User: The target is 7-carboxy-7-deazaguanine synthase from Nitrososphaerota, possibly just one domain of it, and the binder is a nanobody.

Target sequence: MAKYVQSLKIPTYLESACFDSNKFKYVLPFIDFVKIELKTVDSDFVDSKHYPNLIENALDCLRHSITSKKITYIKIVVSSKTKEEPFKKLLSAIFKVASKEDLAGFIIQPTYGISEPSLENLLNLYDIVYPYYKNVRIIPQLQKLMGAR

Starting nanobody: QVQLQESGGGLVQAGGSLRLSCAASGGSSDPPAKAWFRQAPGKAREFAAGIIADGELTDYEDSVKGRFTISRDNAKNTMYLQMNSLKPEDTAVYYCAASWYLDLDDLKPEEYLRYWGKGTQVTVSS

Folding the sequences together gives this model.
């Protein structure tokens, strides 16, 4: 008992869009919490020629995180150009790989600074996710403009 | 309450070697990401070397490649920087840093590294 109380484990977190799925798989054994970033085909930051490989890599990382029993979150980055039909297609692909019991959360994250979506756009996308998965949240991420401390 | 403590700095002649150590205390797990940064007088702090997981995934700033070797001893909760063929431009305060959070894509290591040591001075005389 005393040894356990003195030996506090600090949880580890991994965030990745899985551009390099081999690197993801290499570090995964050391990770407790995983956030898989997925993008729709109409994302401002996605080359359409590379999208099929990107999405296949991201879904493979999602599958690997789940089979490795990691606490797994989905994050979808959205912009003012994110359309409902590509977004629904992405959701369908996600839920072919994962059941709702496999996920710890589902995050809609708006882009910052460029092509920022309106609140109305975000709420519409939220409403599209909710029937699939009720633990959906809109979480903006502030740019980190200060150095590491 | 993880704390990092650097040691092994000092004064050395150009062409010489030093081995820096970074010991971690206050935690039971080994952070998956560790790095050395350095800050020369009047300059911004910059990445020097990084190590992830069990030590097989390493990265180095171009000016130190082939001269510096980062390693870790997970049993001792200690990270090392072996610095060979030292040059006067390697003169800086060297900081170790660590994180239990990794972003494998576009974030620079200094933006997600949460724990930093107080630094150790390395001075390379010509």
């Amino acid at each position: 008992m005393a040894k356990y109380v003195q030996s506090l484990k600090i949880p580890t977190y991994l965030e990745s869009a899985c551009f390099d799925s081999n690197k993801f798989k290499y570090v995964l054994p050391f990770i407790d919490f995983v956030k898989i970033e997925l993008k729709t085909v109409d994302s401002d930051f996605v080359d359409s020629k590379h999208y099929p490989n990107l999405i296949e890599n991201a879904l493979d990382c999602l599958r690997h995180s789940i089979t490795s029993k990691k606490i797994t979150y989905i994050k979808i980055v959205v912009s003012s150009k994110t359309k409902e039909e590509p977004f629904k297609k992405l959701l369908s692909a996600i839920f072919k790989v994962a059941s709702k019991e496999d996920l710890a959360g589902f995050i809609i994250q708006p882009t910052y600074g460029i092509s920022e979506p309106s609140l109305e756009n975000l709420l519409n996308l939220y409403d599209i996710v909710y029937p699939y998965y009720k633990n959906v949240r809109i979480i903006p991420q502030l740019q980190k403009l200060m150095g590491a401390r | 309450q993880v704390q990092l403590q650097e040691s092994g700095g000092g004064l050395v002649q150009a062409g010489g070697s030093l081995r820096l150590s970074c010991a971690a205390s206050g935690g039971s797990s080994d952070p998956p990401a560790k790095a050395w940064f350095r800050q020369a007088p009047g300059k911004a702090r910059e990445f020097a070397a990084g190590i992830i997981a069990d030590g097989e995934l390493t990265d180095y700033e171009d000016s130190v490649k082939g001269r510096f070797t980062i390693s870790r001893d997970n049993a001792k909760n200690t990270m090392y920087l072996q610095m060979n063929s030292l040059k006067p431009e390697d003169t800086a305060v060297y900081y170790c840093a660590a994180s239990w959070y990794l972003d494998l894509d576009d974030l620079k290591p200094e933006e997600y590294l949460r724990y930093w040591g107080k630094g150790t001075q390395v001075t390379v005389s010509s």

How does this design sit on the target?

Advisor: All the structures and binding outcomes here come from computation, not measurement. Numbering runs sequentially along each chain, with no antibody scheme.

CDR3 lies along the target strand from T12 to S16, where the binder's W100, L102 and L104 form backbone hydrogen bonds with the target's Y13 and E15. The binder's D105 reaches the following loop at A17 and F19. CDR2 leans against a target helix at K23, Y26 and F30, while CDR1 meets the stretch from L8 to T12. The binder's D103 and D105 lie near like charges, the target's E15 and E37 respectively.

User: What does Y101W do in CDR3?

Advisor: Predicted affinity decreases. Y101 rests against the target's Y13 and hydrogen-bonds to E15, whereas the tryptophan variant cannot be placed reliably. The larger double ring may fit poorly here. The starting design remains the running best.

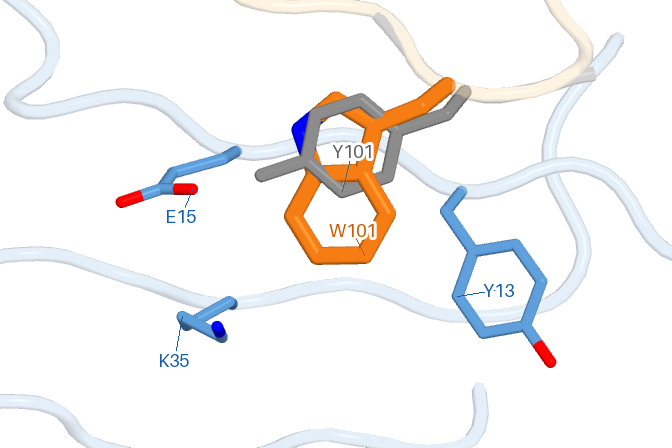
Y101W beside the target's Y13, E15 and K35, with the old side chain in gray, the new one in orange and target residues in blue. In every panel, a dashed line is a polar contact in that particular model; the description keeps to bonds found in a majority of the models.

User: And L102N, next door?

Advisor: Predicted binding is greatly reduced, so the mutation is dropped. L102 pairs its backbone with the target's Y13 and E15, and with asparagine the binding position becomes uncertain. A polar amide is probably a poor match for the nearby hydrophobic target residues, such as L14.

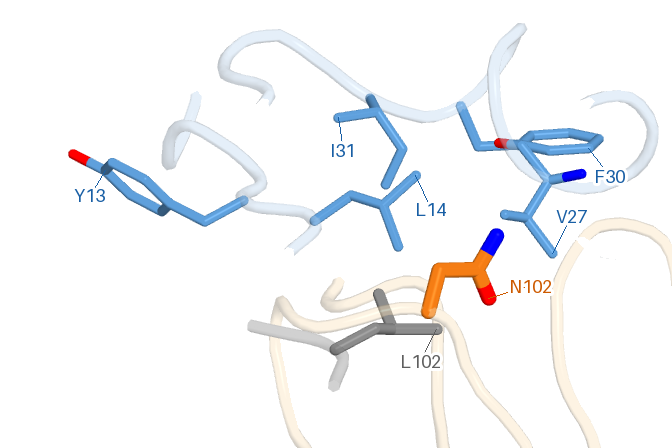
L102N laid onto the earlier design's pose, with the target's Y13, L14, V27, F30 and I31.

User: How about S28D in CDR1?

Advisor: Predicted binding is essentially unchanged. Serine touches the target's L8 and hydrogen-bonds to the backbone of L8 and K9. Aspartate keeps the K9 bond and lies against S7, L8 and K9. This looks like an even trade, and S28 stays.

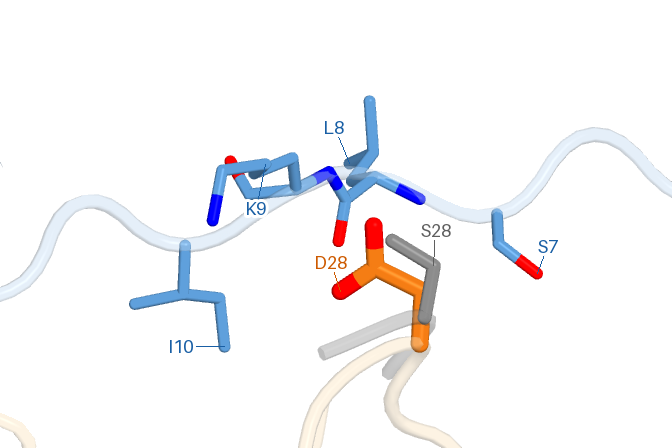
S28D with the target's S7, L8, K9 and I10.

User: What happens with W100F in CDR3?

Advisor: Predicted affinity increases, making this the running best. Tryptophan covers the target's I10, P11 and T12. Phenylalanine gives up P11 but retains the others, along with the backbone bond to Y13. The smaller ring may settle more easily beside the strand, though the contacts alone don't explain the gain.

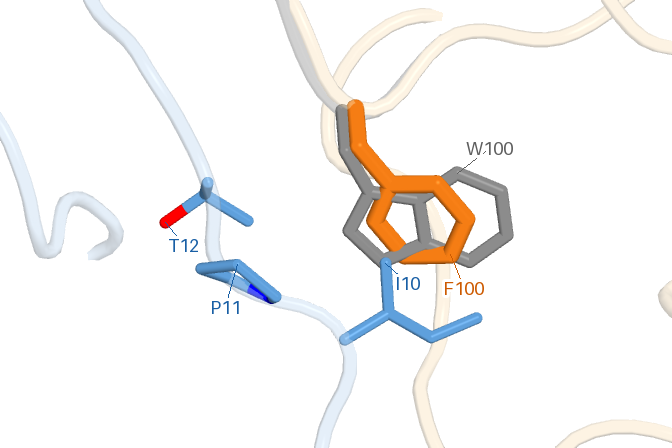
W100F with the target's I10, P11 and T12.

User: What about A53G+L113F?

Advisor: The modelled interface improves, and both mutations join the running best. In CDR2, A53 sits against the target's Y26 and F30, which glycine only grazes. Position 113 in CDR3 has no consistent target contact with either side chain. Glycine might let CDR2 relax against the helix, or phenylalanine might support CDR3, but neither can be credited alone.

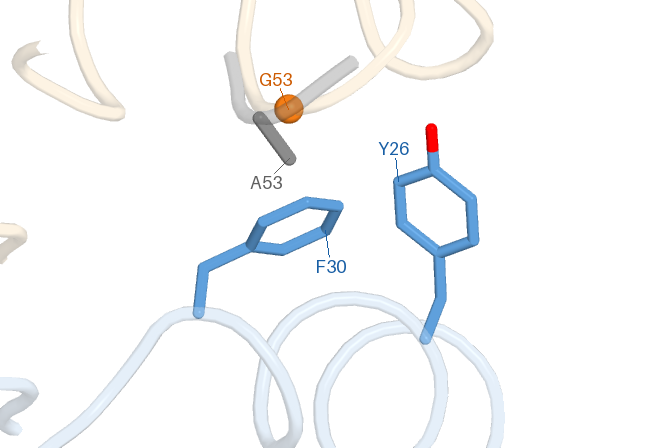
A53G with the target's Y26 and F30.

User: How does F100Y compare?

Advisor: It scores about level with the running best. Tyrosine has the same contacts with the target's I10 and T12 and the same backbone bond to Y13. Its hydroxyl seems tolerated without adding anything, so F100 stays.

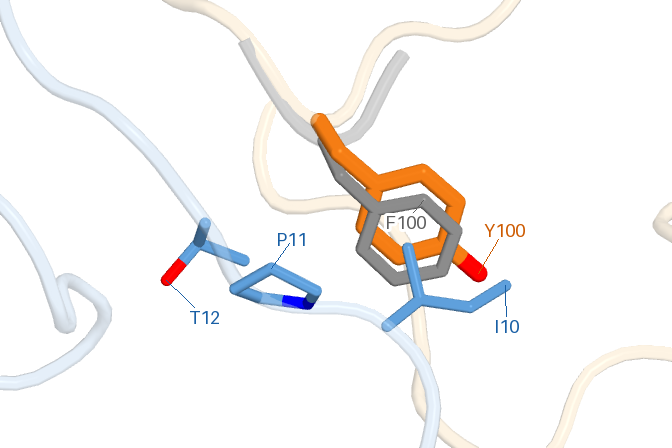
F100Y with the target's I10, P11 and T12.

User: And I52E+Y101P?

Advisor: Predicted affinity decreases sharply, and neither mutation is kept. In the running best, I52 of CDR2 touches the target's V27, while Y101 lies against Y13 and E15 and hydrogen-bonds to E15. The variant has no dependable placement. Glutamate brings charge to a hydrophobic contact, and proline removes the aromatic ring and constrains the backbone in the paired segment. Either could be responsible.

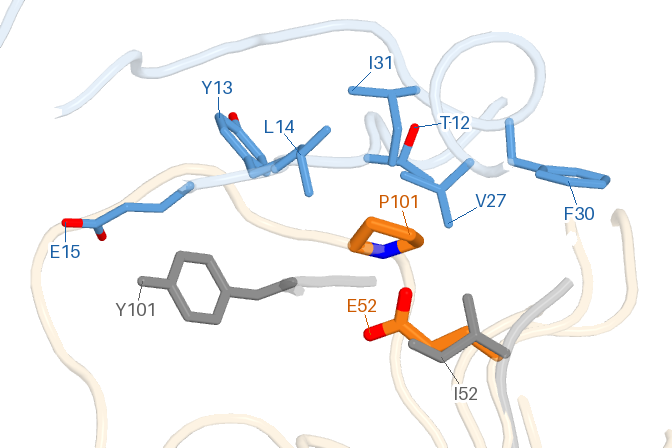
I52E+Y101P laid onto the earlier design's pose, with the target's T12, Y13, L14, E15, V27, F30 and I31.

User: What does D54A do in CDR2?

Advisor: There is little change in predicted binding. Aspartate rests on the target's F30, whereas alanine loses that contact and hydrogen-bonds to Y26 through its backbone. The carboxylate appears dispensable, but removing it offers no advantage, so D54 stays.

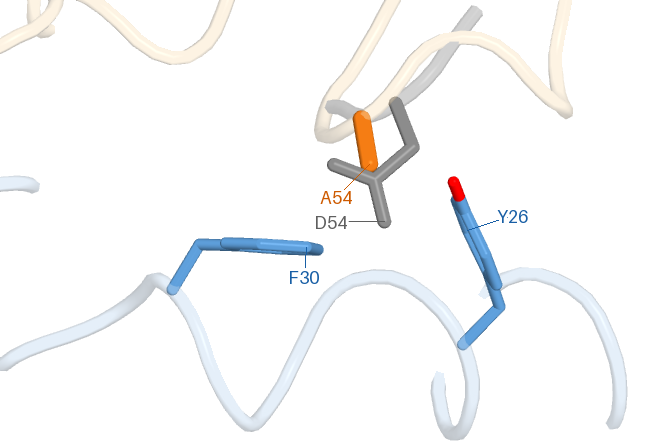
D54A with the target's Y26 and F30.

User: What about S28D on the current running best?

Advisor: Predicted affinity again holds steady, and serine stays. Here S28 hydrogen-bonds to the backbone of the target's L8, while aspartate makes no lasting contact. Losing that bond at no evident cost suggests that this part of CDR1 contributes little.

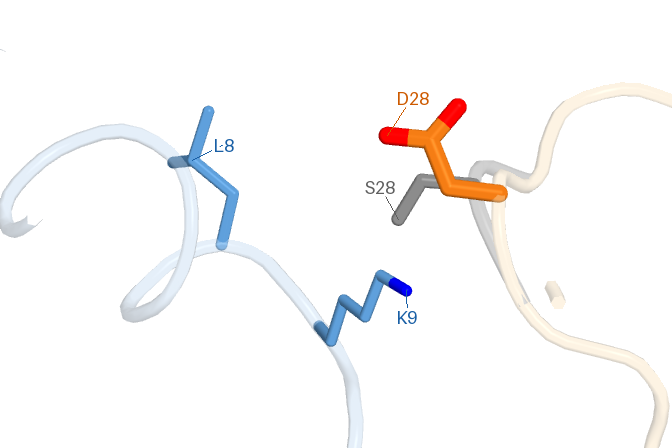
S28D with the target's L8 and K9.

User: How does L102V fare?

Advisor: Predicted binding is improved, and this becomes the running best. Both leucine and valine touch the target's L14 and pair their backbones with Y13 and E15. Nearby, the binder's L104 loses contact with the target's V27, so added contacts don't explain the result. Valine's branching favors an extended strand, which may steady the pairing, and unlike asparagine it keeps the site hydrophobic.

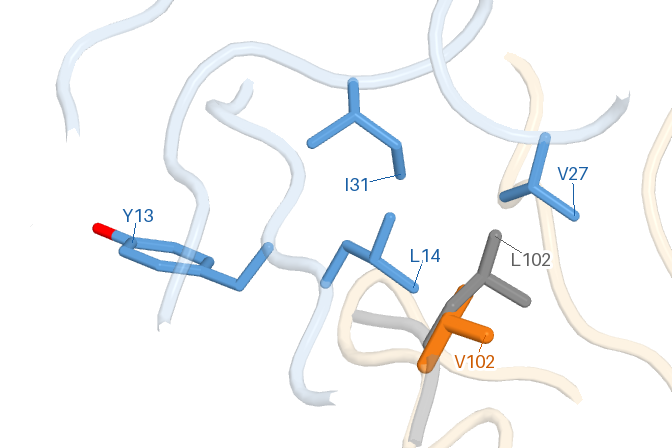
L102V with the target's Y13, L14, V27 and I31.

User: And G53E+D105N?

Advisor: The modelled interface deteriorates badly, so both are discarded. G53 only skims the target's Y26 and F30. D105 touches S16 and F19 and hydrogen-bonds to S16 and the backbone of A17. With both mutations, the nanobody's position is uncertain. Glutamate may crowd the aromatic face of the helix. Asparagine removes the like-charge pairing with the target's E37 but may weaken the hydrogen bonds. Their effects can't be separated.

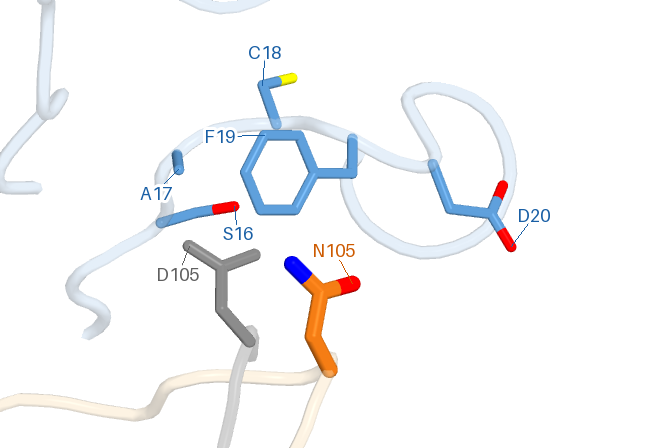
D105N with the target's S16, A17, C18, F19 and D20.

User: What happens with Y101F?

Advisor: Predicted binding is effectively unchanged, and Y101 stays. Phenylalanine still lies against the target's Y13 and E15 but cannot form the hydrogen bond to E15. Taken with the tryptophan result, this suggests that a six-membered aromatic ring matters more than the hydroxyl.

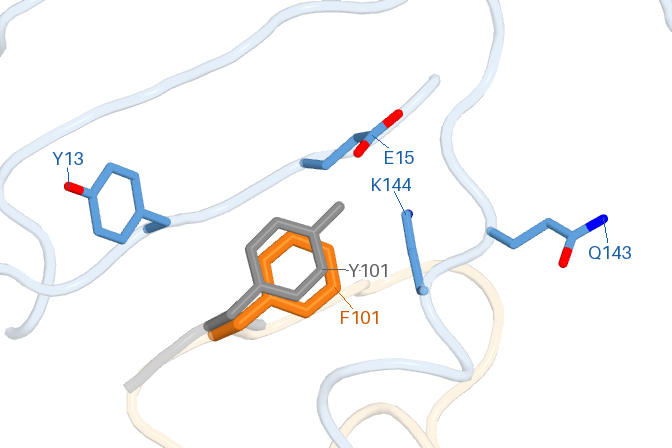
Y101F with the target's Y13, E15, Q143 and K144.

User: How about K108F, further along CDR3?

Advisor: This variant scores above the running best and replaces it. Neither lysine nor phenylalanine touches the target consistently. Elsewhere, the binder's P32 gains contact with the target's I31, and its D105 loses the hydrogen bond to the target's S16. The effect may be indirect, through the shape of CDR3, but the contacts don't establish a cause.

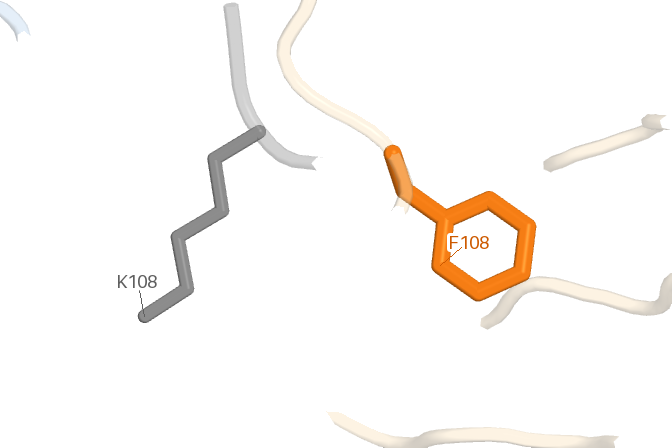
K108F, with no target residue close enough to be drawn.

User: What does D105W do?

Advisor: Predicted affinity decreases by a large margin, so D105 stays. Aspartate nestles against the target's S16, A17 and F19 and hydrogen-bonds to the A17 backbone. Tryptophan retains only the F19 contact. Escaping the charge of the target's E37 apparently cannot make up for losing a compact hydrogen-bond acceptor at this loop.

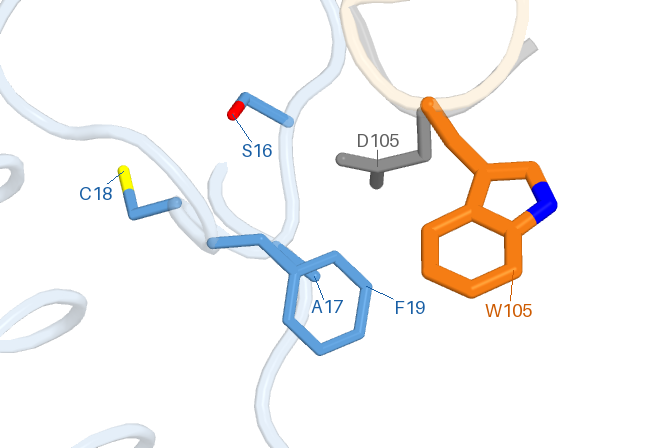
D105W with the target's S16, A17, C18 and F19.

User: And F100H+Y101M?

Advisor: Predicted binding is reduced, and the pair is dropped. Histidine preserves the contacts with the target's I10 and T12 and the backbone bond to Y13. Methionine still touches Y13 but loses both the packing and the hydrogen bond with E15. Elsewhere, the binder's S28 gains a bond to the target's K9 backbone, and P32 loses the target's I31. Either the more polar ring at 100 or the missing ring at 101 could account for the decline.

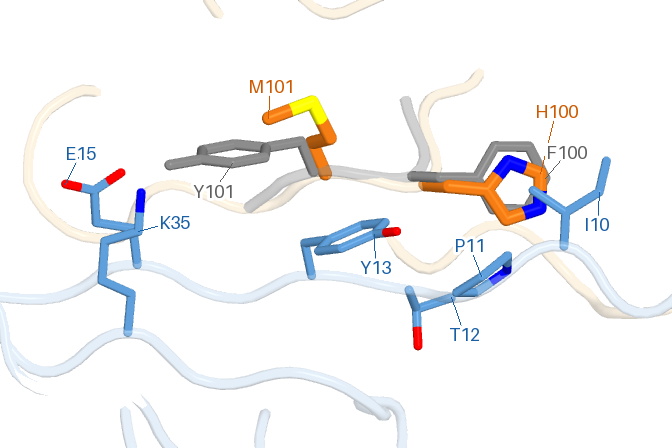
F100H+Y101M with the target's I10, P11, T12, Y13, E15 and K35.

User: What about F100Y on the current running best?

Advisor: Once more it scores about the same, and F100 stays. Tyrosine keeps the contacts with the target's I10, T12 and Y13. The binder's Y112 picks up the target's Q143, while Y101 stops packing against the target's E15, with no clear net effect.

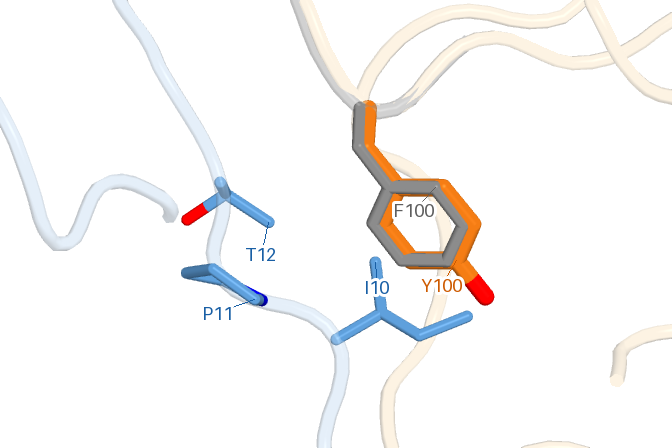
F100Y with the target's I10, P11 and T12.

User: Which design is best overall?

Advisor: The one carrying A53G+W100F+L102V+K108F+L113F. Its predicted binding is greatly improved over the start, and its interface is modelled with confidence.

Final nanobody: QVQLQESGGGLVQAGGSLRLSCAASGGSSDPPAKAWFRQAPGKAREFAAGIIGDGELTDYEDSVKGRFTISRDNAKNTMYLQMNSLKPEDTAVYYCAASFYVDLDDLFPEEYFRYWGKGTQVTVSS

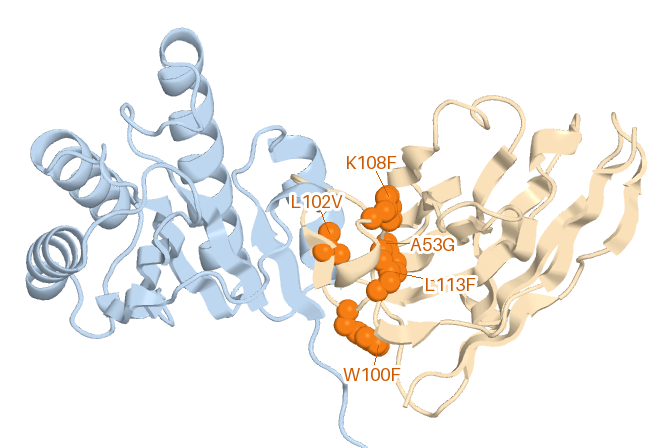
The whole final complex, with the target in pale blue, the binder in pale orange and side chains that differ from the start as orange spheres.

User: What does this target want from a binder?

Advisor: The predictions favor a CDR3 that pairs with the target's strand, through backbone bonds from binder positions 100, 102 and 104 to Y13 and E15. They favor phenylalanine or tyrosine at both 100 and 101, and a compact hydrophobic residue, valine, at 102. L104, never varied, bridges the target's strand and helix at L14, S16, K23 and F24. Aspartate suits 105, where it bonds to the target's A17 backbone despite the nearby E37.

CDR2 covers the helix, with I52 on the target's V27, L57 on K23 and Y26, and backbone bonds from positions 54 to 56 to Y26. Away from the target, phenylalanine is favored at 108, while F113 and G53 are supported only as a pair. Positions 28 and 54 tolerate the substitutions tried.

The predictions argue against tryptophan at 100, 101 or 105 and asparagine at 102. They also disfavor I52E+Y101P, G53E+D105N and F100H+Y101M, though only as combinations.